Tuning a nanobody against a ribbon-helix-helix protein

How do you grip a helical surface where charged arginines sit beside tyrosines and leucines? A binder must satisfy the polar groups while covering the greasy ones. That is the problem posed by this ribbon-helix-helix domain-containing protein from Azospirillum. All structures and outcomes here are computed, not measured, and real binding may differ.

The target: MKRRSLMINGRRVTLRMEKEIWQAVDDVARRRCMTVSDLVSEADRSRGNDSLTAAVRVGVVDYYRRLVDNLDRYGMTRAVLSKPFECRKTVSTEHTTLQ

The starting nanobody: QVQLQESGGGLVQAGGSLRLSCAASGGTFSIDTMAWFRQAPGKAREFAAGINVLVGVTDYEDSVKGRFTISRDNAKNTMYLQMNSLKPEDTAVYYCAAAKYDNLSRRYKPEGYDYWGKGTQVTVSS

Computed backbone of the complex, before any changes:
């Protein structure tokens, strides 16, 4: 369990989660072009009665599940694996031919 | 429950520009795609622009391509439609829509979307 302190929705919060969960949180935030504080704030606003750490864990798992589904649907899985991730602005794209 | 609220509509002269906003709240983690539809008086609601929020793919109806640009600010849960070179034919109520599943065969149809805003009027005078 690793502890991190964040500013979320105008308050300082300390979260304790597994190292692997923090790695996923960092990766999801990078892929979405947002800060970790933004990502956790989003989870806080939508969690209802769930704990913040539960909302964050479920949120990153759901993000990866949906990302994979959508990459498969658009035929982009091979292209993603062959290129380093980088933060991108929204662009209009045609379907990518897999290599 | 996902809630969508449009803003930025109004009256503009032909050749002008407007920027529409759609703020999303609630269970927004469950949304794969968002779109703008528009409905002119006496006509069916038609797809104008869409974005897959996970992979960033955008799509446009042919009559707006090159003039309209869809974008999203993930931190604010807000989608935008920049509308340039507006024509009287663009006069319509513009609706924000969102779907939990990006069904490629239904992407251009209202039936492909689960959540809808109330709409914002755009009027382009000649």
């Amino acid at each position: 369990m690793k502890r991190r302190s964040l500013m979320i929705n105008g308050r300082r919060v300390t979260l304790r989660m597994e190292k692997e969960i923090w790695q996923a949180v960092d990766d999801v935030a990078r892929r979405r072009c947002m800060t970790v504080s933004d990502l956790v704030s989003e989870a806080d606003r939508s969690r209802g009665n769930d704990s913040l750490t539960a909302a964050v864990r479920v949120g990153v798992v759901d993000y990866y599940r949906r990302l994979v589904d959508n990459l498969d649907r658009y035929g982009m899985t091979r292209a993603v694996l062959s290129k380093p991730f980088e933060c991108r602005k929204t662009v209009s794209t045609e379907h990518t031919t897999l290599q | 429950q996902v809630q969508l609220q449009e803003s930025g509509g109004g009256l503009v002269q032909a050749g002008g520009s407007l920027r529409l906003s759609c703020a999303a709240s609630g269970g927004t983690f469950s949304i794969d795609t968002m779109a703008w539809f528009r409905q002119a008086p006496g006509k069916a609601r038609e797809f104008a622009a869409g974005i897959n929020v996970l992979v960033g793919v955008t799509d446009y109806e042919d009559s707006v391509k090159g003039r309209f640009t869809i974008s999203r600010d993930n931190a604010k849960n807000t989608m935008y439609l920049q509308m340039n070179s507006l024509k009287p034919e663009d006069t319509a109520v513009y609706y924000c829509a969102a779907a939990k599943y990006d069904n490629l065969s239904r992407r251009y149809k209202p039936e492909g979307y689960d959540y809808w805003g109330k709409g914002t009027q755009v009027t382009v005078s000649s």

Numbering runs sequentially along each chain, not by an antibody scheme. Swaps are always in the nanobody, and each candidate modifies, and is compared with, the best design so far.

Initially, the nanobody's CDR1 loop meets target Arg66, CDR2 lies across target Asn70, and CDR3 reaches target Arg73 and Tyr74.

1. Would dropping I31E+L54Q+R107D mean missing a better binder? No, predicted binding falls sharply. The swaps make CDR2's Leu54 polar where it rested on target Tyr63, Arg66 and Asn70, reverse the charge of Arg107, which hydrogen-bonded to target Tyr74, and add an acid to CDR1. No reliable pose emerges, and the blame cannot be divided.

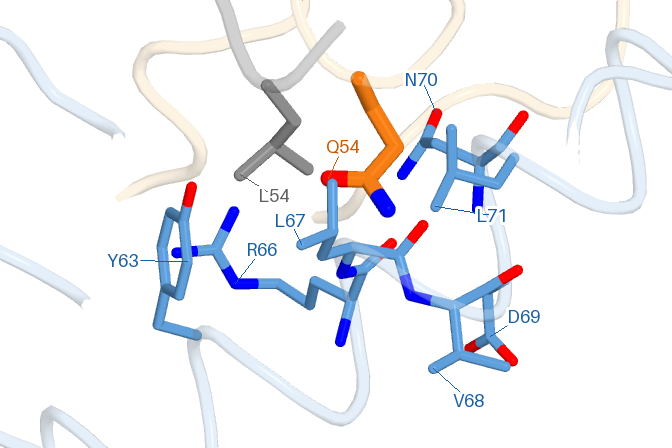
L54Q laid onto the earlier pose near target Tyr63, Arg66 and Asn70, with the old side chain gray, the new one orange and target residues blue. Here and below, any dashes link polar atoms that lie close in one sampled model; the text goes by what most predictions agree on, which may be fewer bonds.

2. Would V53L+N103S count as affinity-maturing? No, it erodes predicted affinity. Neither position, in CDR2 and CDR3 respectively, steadily touches the target before or after. The pose moves, but the contacts don't explain the loss.

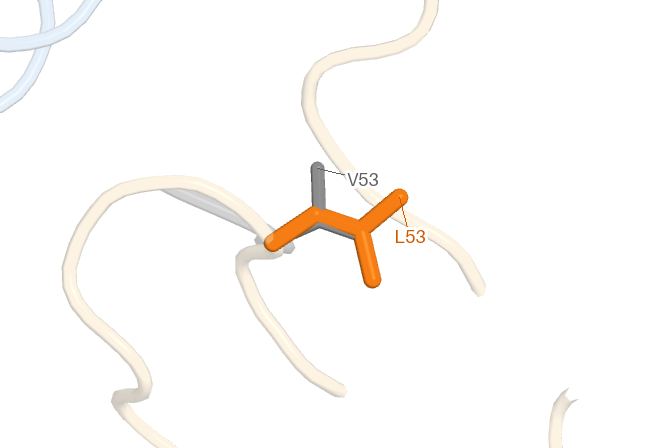
V53L, with no target residue close enough to draw.

3. Does the nanobody bind better with V55L+V57N+L104D? No, it is predicted to bind worse. As the pose shifts, Leu55 loses valine's contact with target Met76, while Asn57 still meets target Tyr74. Leu104 lay against target Arg73 and Tyr74, but aspartate only grazes the arginine, so lost nonpolar cover may matter.

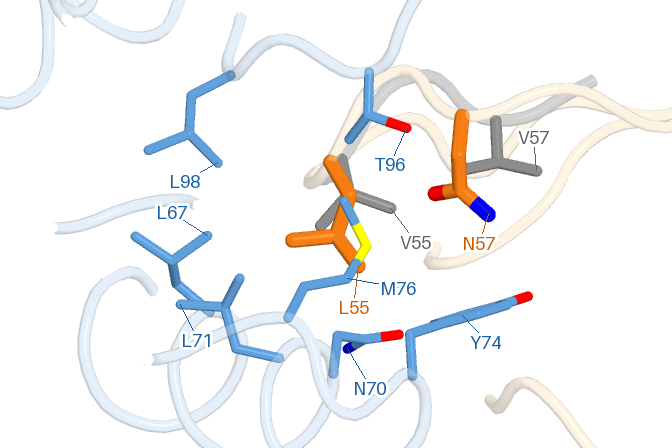
V55L and V57N near target Asn70, Leu71, Tyr74 and Met76.

4. Would I regret ordering S30Q+I31W? No, predicted binding improves, and this becomes the best design so far. Position 30 still just brushes target Arg66, and position 31 keeps its backbone hydrogen bond to it. Their CDR1 neighbor Asp32 gains a salt bridge to target Arg73 and packs against target Asn70, suggesting that the pair helps by settling the loop.

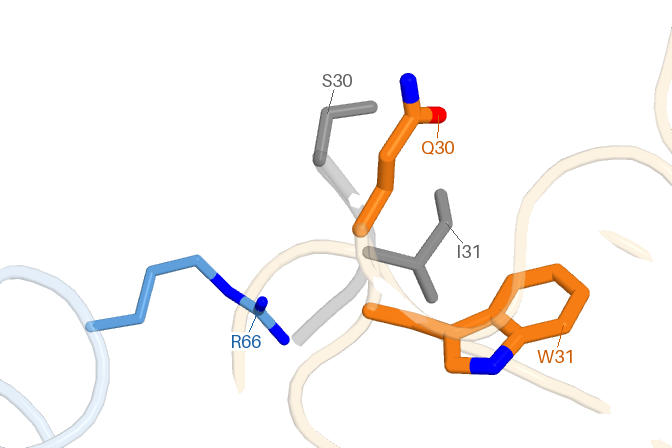
I31W and S30Q beside target Arg66.

5. If I cut V55R+Y101W from the panel, do I lose a better binder? No, it is expected to bind far worse, with no dependable pose. Val55 fitted against target Asn70, Leu71 and Tyr74, probably an awkward place for a long, charged arginine. Tryptophan also lacks the hydroxyl of Tyr101, a residue that hydrogen-bonded to target Arg73.

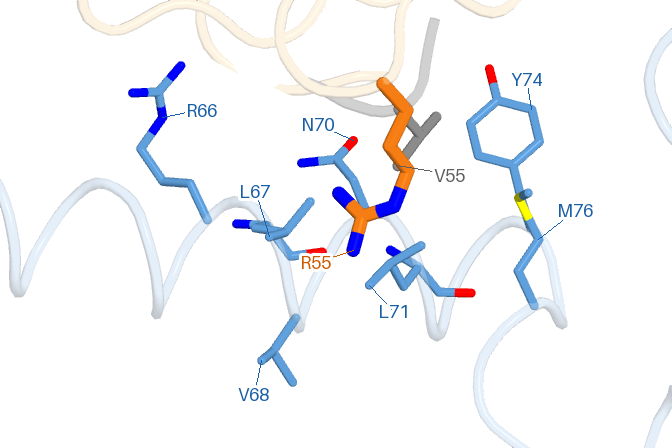
V55R laid onto the earlier pose near target Asn70, Leu71 and Tyr74.

6. Does T58H+D102Y mature affinity? No, predicted affinity drops steeply. CDR2's Thr58 had no steady contact, but CDR3's Asp102 hydrogen-bonded to target Tyr74 and, through a backbone bond, held target Arg73. With a bulky ring replacing that small acid, the complex cannot be placed with confidence.

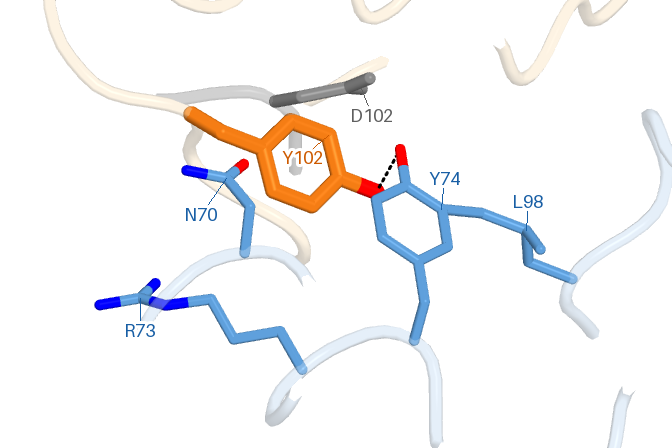
D102Y near target Asn70, Arg73 and Tyr74.

7. Is binding better with D59V+D102Y? No, the prediction is much worse, again without a trustworthy pose. Like Thr58, the nanobody's Asp59 had no steady target contact. Two different companions give the same result, which points to D102Y, though it is never tried alone.

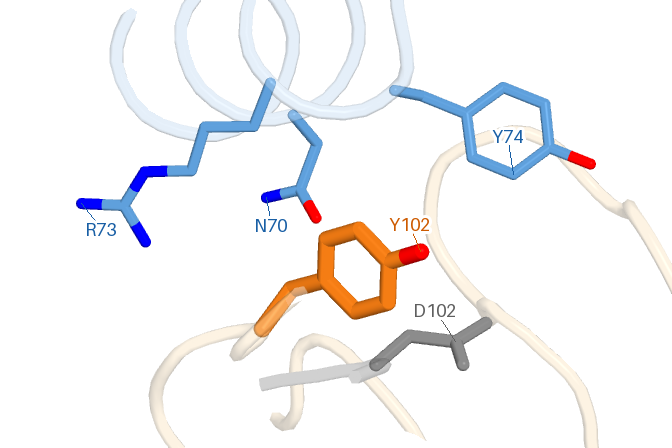
D102Y with target Asn70, Arg73 and Tyr74.

8. Is D32E+N52D+V55Y an order I'd regret? Probably, since modelled binding is far worse and the pose uncertain. Asp32 bridged target Arg66 and Arg73, and it, Asn52 and Val55 all met target Asn70. Lengthening the acid, charging the amide and enlarging the valine may together disrupt that close fit.

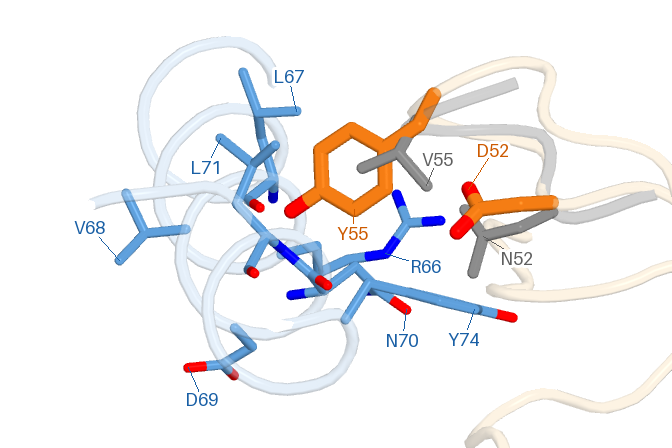
V55Y and N52D laid onto the earlier pose around target Asn70, Leu71 and Tyr74.

9. I'm tempted to drop T28F+V53L+R107K, but would I miss a better binder? Yes, predicted binding improves, and the trio is carried forward. Positions 28 and 53 remain without steady contacts. Lys107 keeps arginine's positive charge and hydrogen bond to target Tyr74, though not its packing. The pose shifts, and no contact at these positions explains the gain.

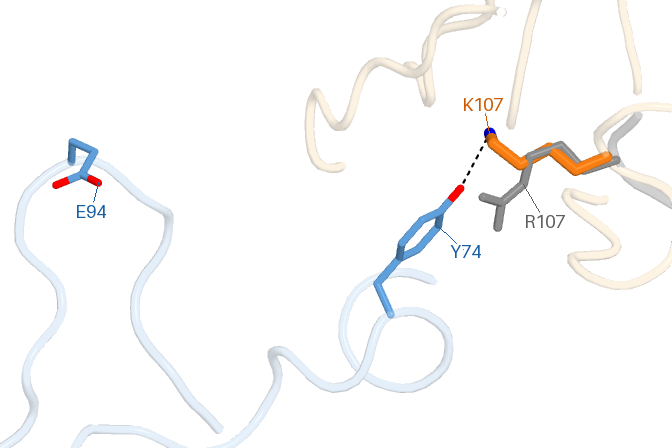
R107K near target Tyr74 and Glu94.

10. Is L54F+V57S an affinity-maturing change? No, computed affinity declines. Phe54 meets the same target residues as leucine (Tyr63, Arg66, Leu67 and Asn70), and Ser57 still touches target Tyr74. However, the pose moves, Phe29 leaves target Glu42, and Tyr101 loses its hydrogen bond to target Arg73. Resizing these CDR2 side chains may unseat the other loops.

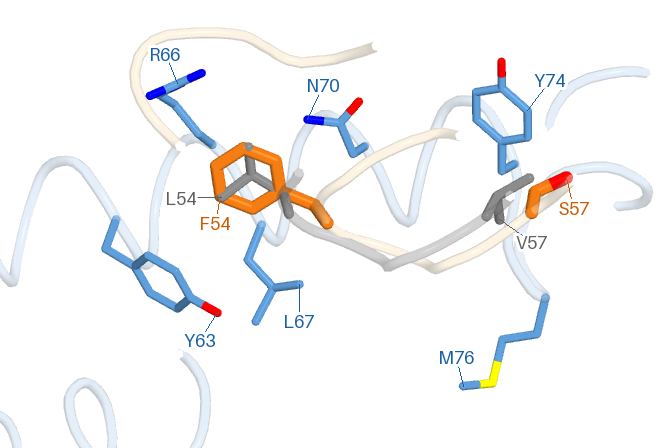
L54F and V57S near target Tyr63, Arg66, Leu67 and Tyr74.

11. Does N52V+K107L strengthen binding? No, predicted binding is far weaker, and no convincing pose forms. Asn52 hydrogen-bonded to target Asn70, and Lys107 to target Tyr74. Neither replacement side chain can make such a bond, which plausibly explains the loss.

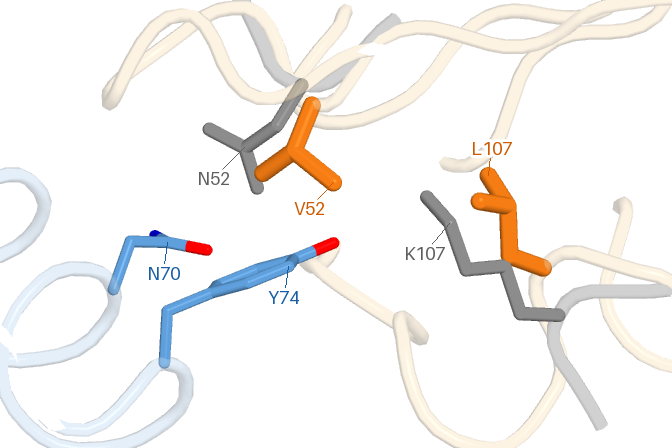
N52V and K107L laid onto the earlier pose beside target Asn70 and Tyr74.

12. Would ordering F29Y+D32S+L104V bring regret? Probably, as expected binding plunges and the pose is unresolved. Serine cannot reproduce Asp32's salt bridges to target Arg66 and Arg73. Meanwhile, Phe29 gains a hydroxyl where it touched target Glu42, and Leu104 shortens where it covered target Arg73 and Tyr74. Any of these could contribute.

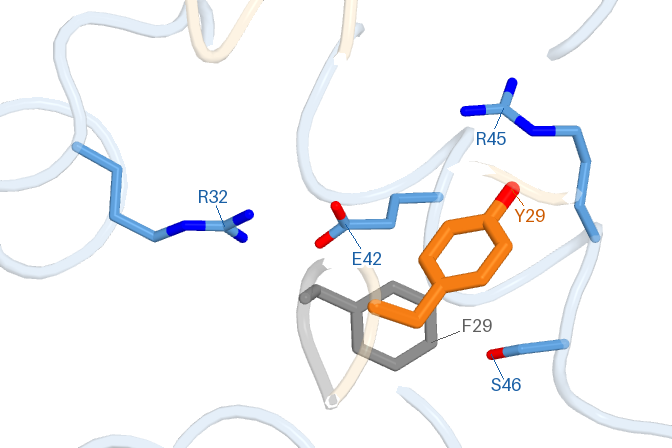
F29Y laid onto the earlier pose near target Arg32, Glu42 and Arg45.

13. Would skipping Q30R+D32L+Y101W cost me a better binder? No, it is predicted to bind much worse, with no settled pose. CDR1 loses its acid and gains an arginine near target Arg66, probably trading attraction for repulsion. Tyr101's hydrogen bond to target Arg73 is also at risk.

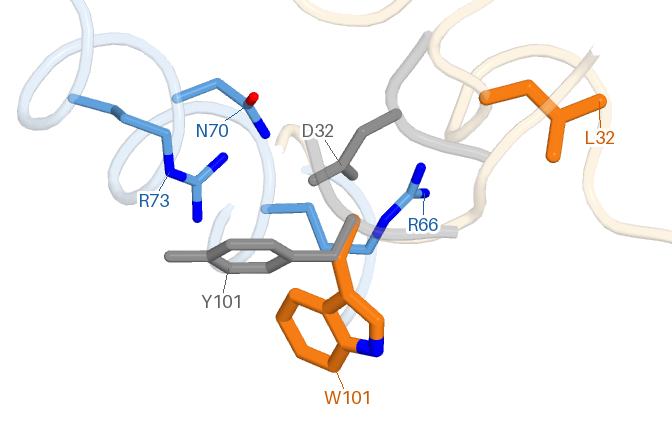
Y101W and D32L laid onto the earlier pose near target Arg66, Asn70 and Arg73.

14. Would F29L+L54R+Y101Q mature affinity? No, predicted affinity erodes badly. Arg54 gives up leucine's contacts with target Tyr63 and Leu67 and puts a like charge beside target Arg66. In the shifted pose, Leu29 meets target Arg32 instead of Glu42, Gln101 hardly reaches target Arg73, and Lys107 loses its bond to target Tyr74. Charge repulsion is a likely contributor.

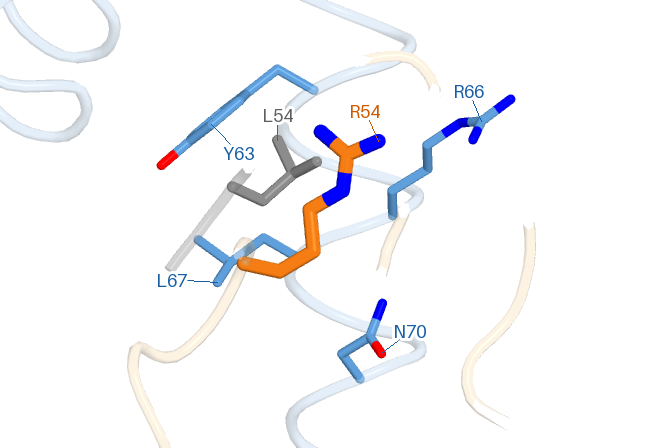
L54R near target Tyr63, Arg66, Leu67 and Asn70.

15. Does the nanobody hold on better with F29W+N52G+L104R? No, modelled binding is far worse, without a credible pose. Glycine removes the amide with which Asn52 could bond to target Asn70, arginine brings positive charge where Leu104 lay on target Arg73, and tryptophan adds bulk near target Glu42. Each is a plausible liability.

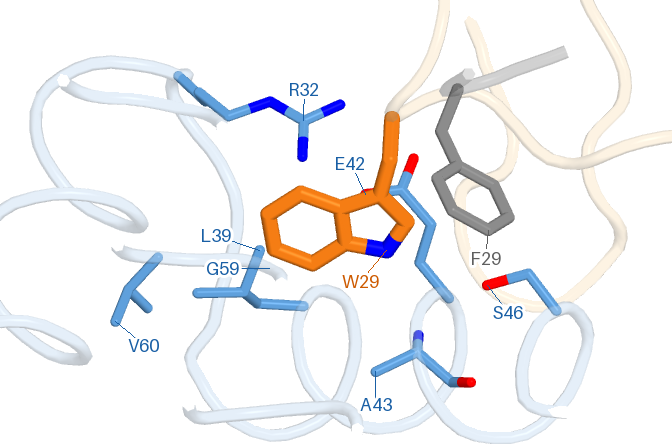
F29W near target Arg32, Glu42 and Ala43.

16. Might I regret ordering D32T+L104I? Probably, because predicted binding is much worse. Thr32 offers only a hydrogen bond to target Arg66 in place of the salt bridges and the bond to target Asn70. Ile104 keeps target Arg73 but loses Tyr74, and Tyr101 leaves target Arg73 as the pose shifts. Charge and shape may both matter here.

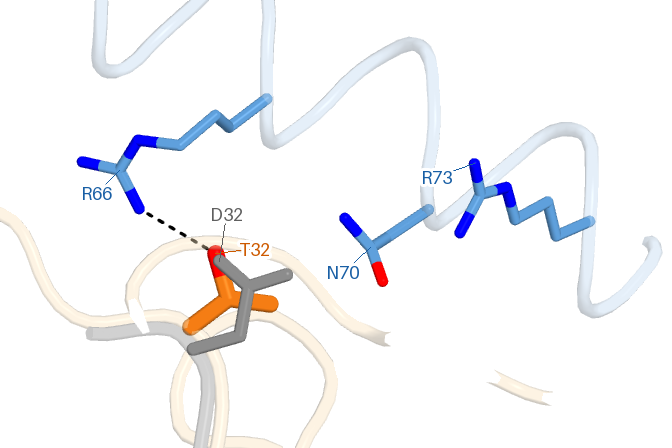
D32T near target Arg66, Asn70 and Arg73.

17. Would leaving out T33Y+N103S mean missing a better binder? Yes, predicted binding improves, and both swaps stay. CDR1's Tyr33 just reaches target Tyr74, where threonine had no steady contact, while Ser103 has none. The shifted pose actually loses Asp32's salt bridge and Tyr101's hydrogen bond to target Arg73, along with Phe29's contact with target Glu42, so the contacts don't explain the gain.

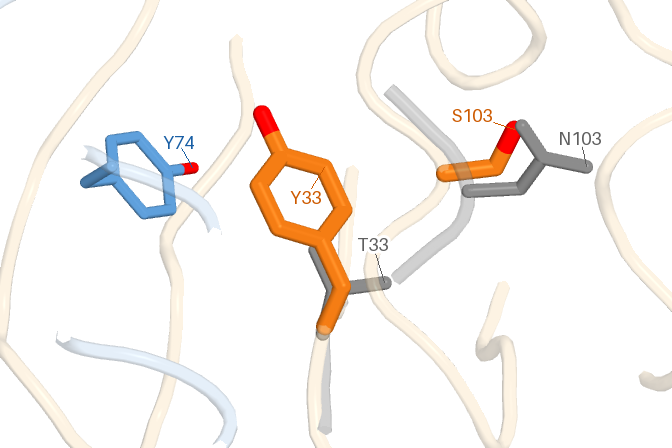
T33Y and N103S with target Tyr74, the old binder laid onto the new pose.

The overall best carries T28F+S30Q+I31W+T33Y+V53L+N103S+R107K. It has a confidently modelled interface and is predicted to bind far better than the start.

The final nanobody: QVQLQESGGGLVQAGGSLRLSCAASGGFFQWDYMAWFRQAPGKAREFAAGINLLVGVTDYEDSVKGRFTISRDNAKNTMYLQMNSLKPEDTAVYYCAAAKYDSLSRKYKPEGYDYWGKGTQVTVSS

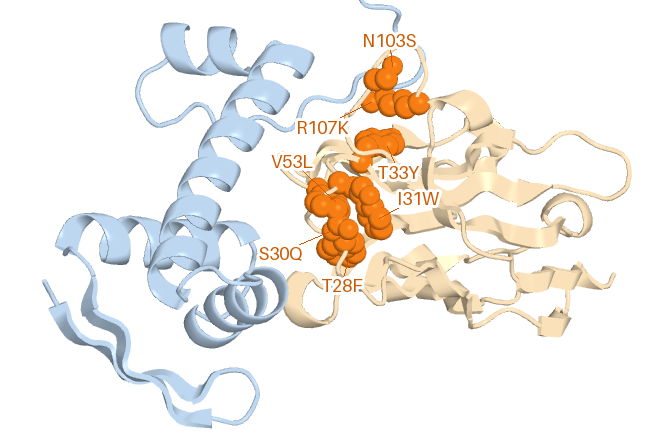
The final complex, with the target pale blue, the binder pale orange and side chains that differ from the start as orange spheres.

So what does this target want? Every candidate combines swaps, so these preferences are inferences. The predictions favor a short acid at nanobody position 32 for target Arg66 and Asn70, and an amide at 52 for target Asn70. They favor modest nonpolar side chains in CDR2, with Leu54 against target Tyr63 and Leu67 and Val55 against target Leu71. Phe29 is worth keeping, and ends up against target Arg32 and Tyr63.

Around target Tyr74, the predictions favor Val57, Asp102, Leu104 and a positive hydrogen-bond donor at 107. They disfavor losing the acid at 32, adding bulk at 55 or 102, and putting arginine at 54 or 104 beside the target's own arginines. The predicted gains come from leaving that core intact and changing its edges.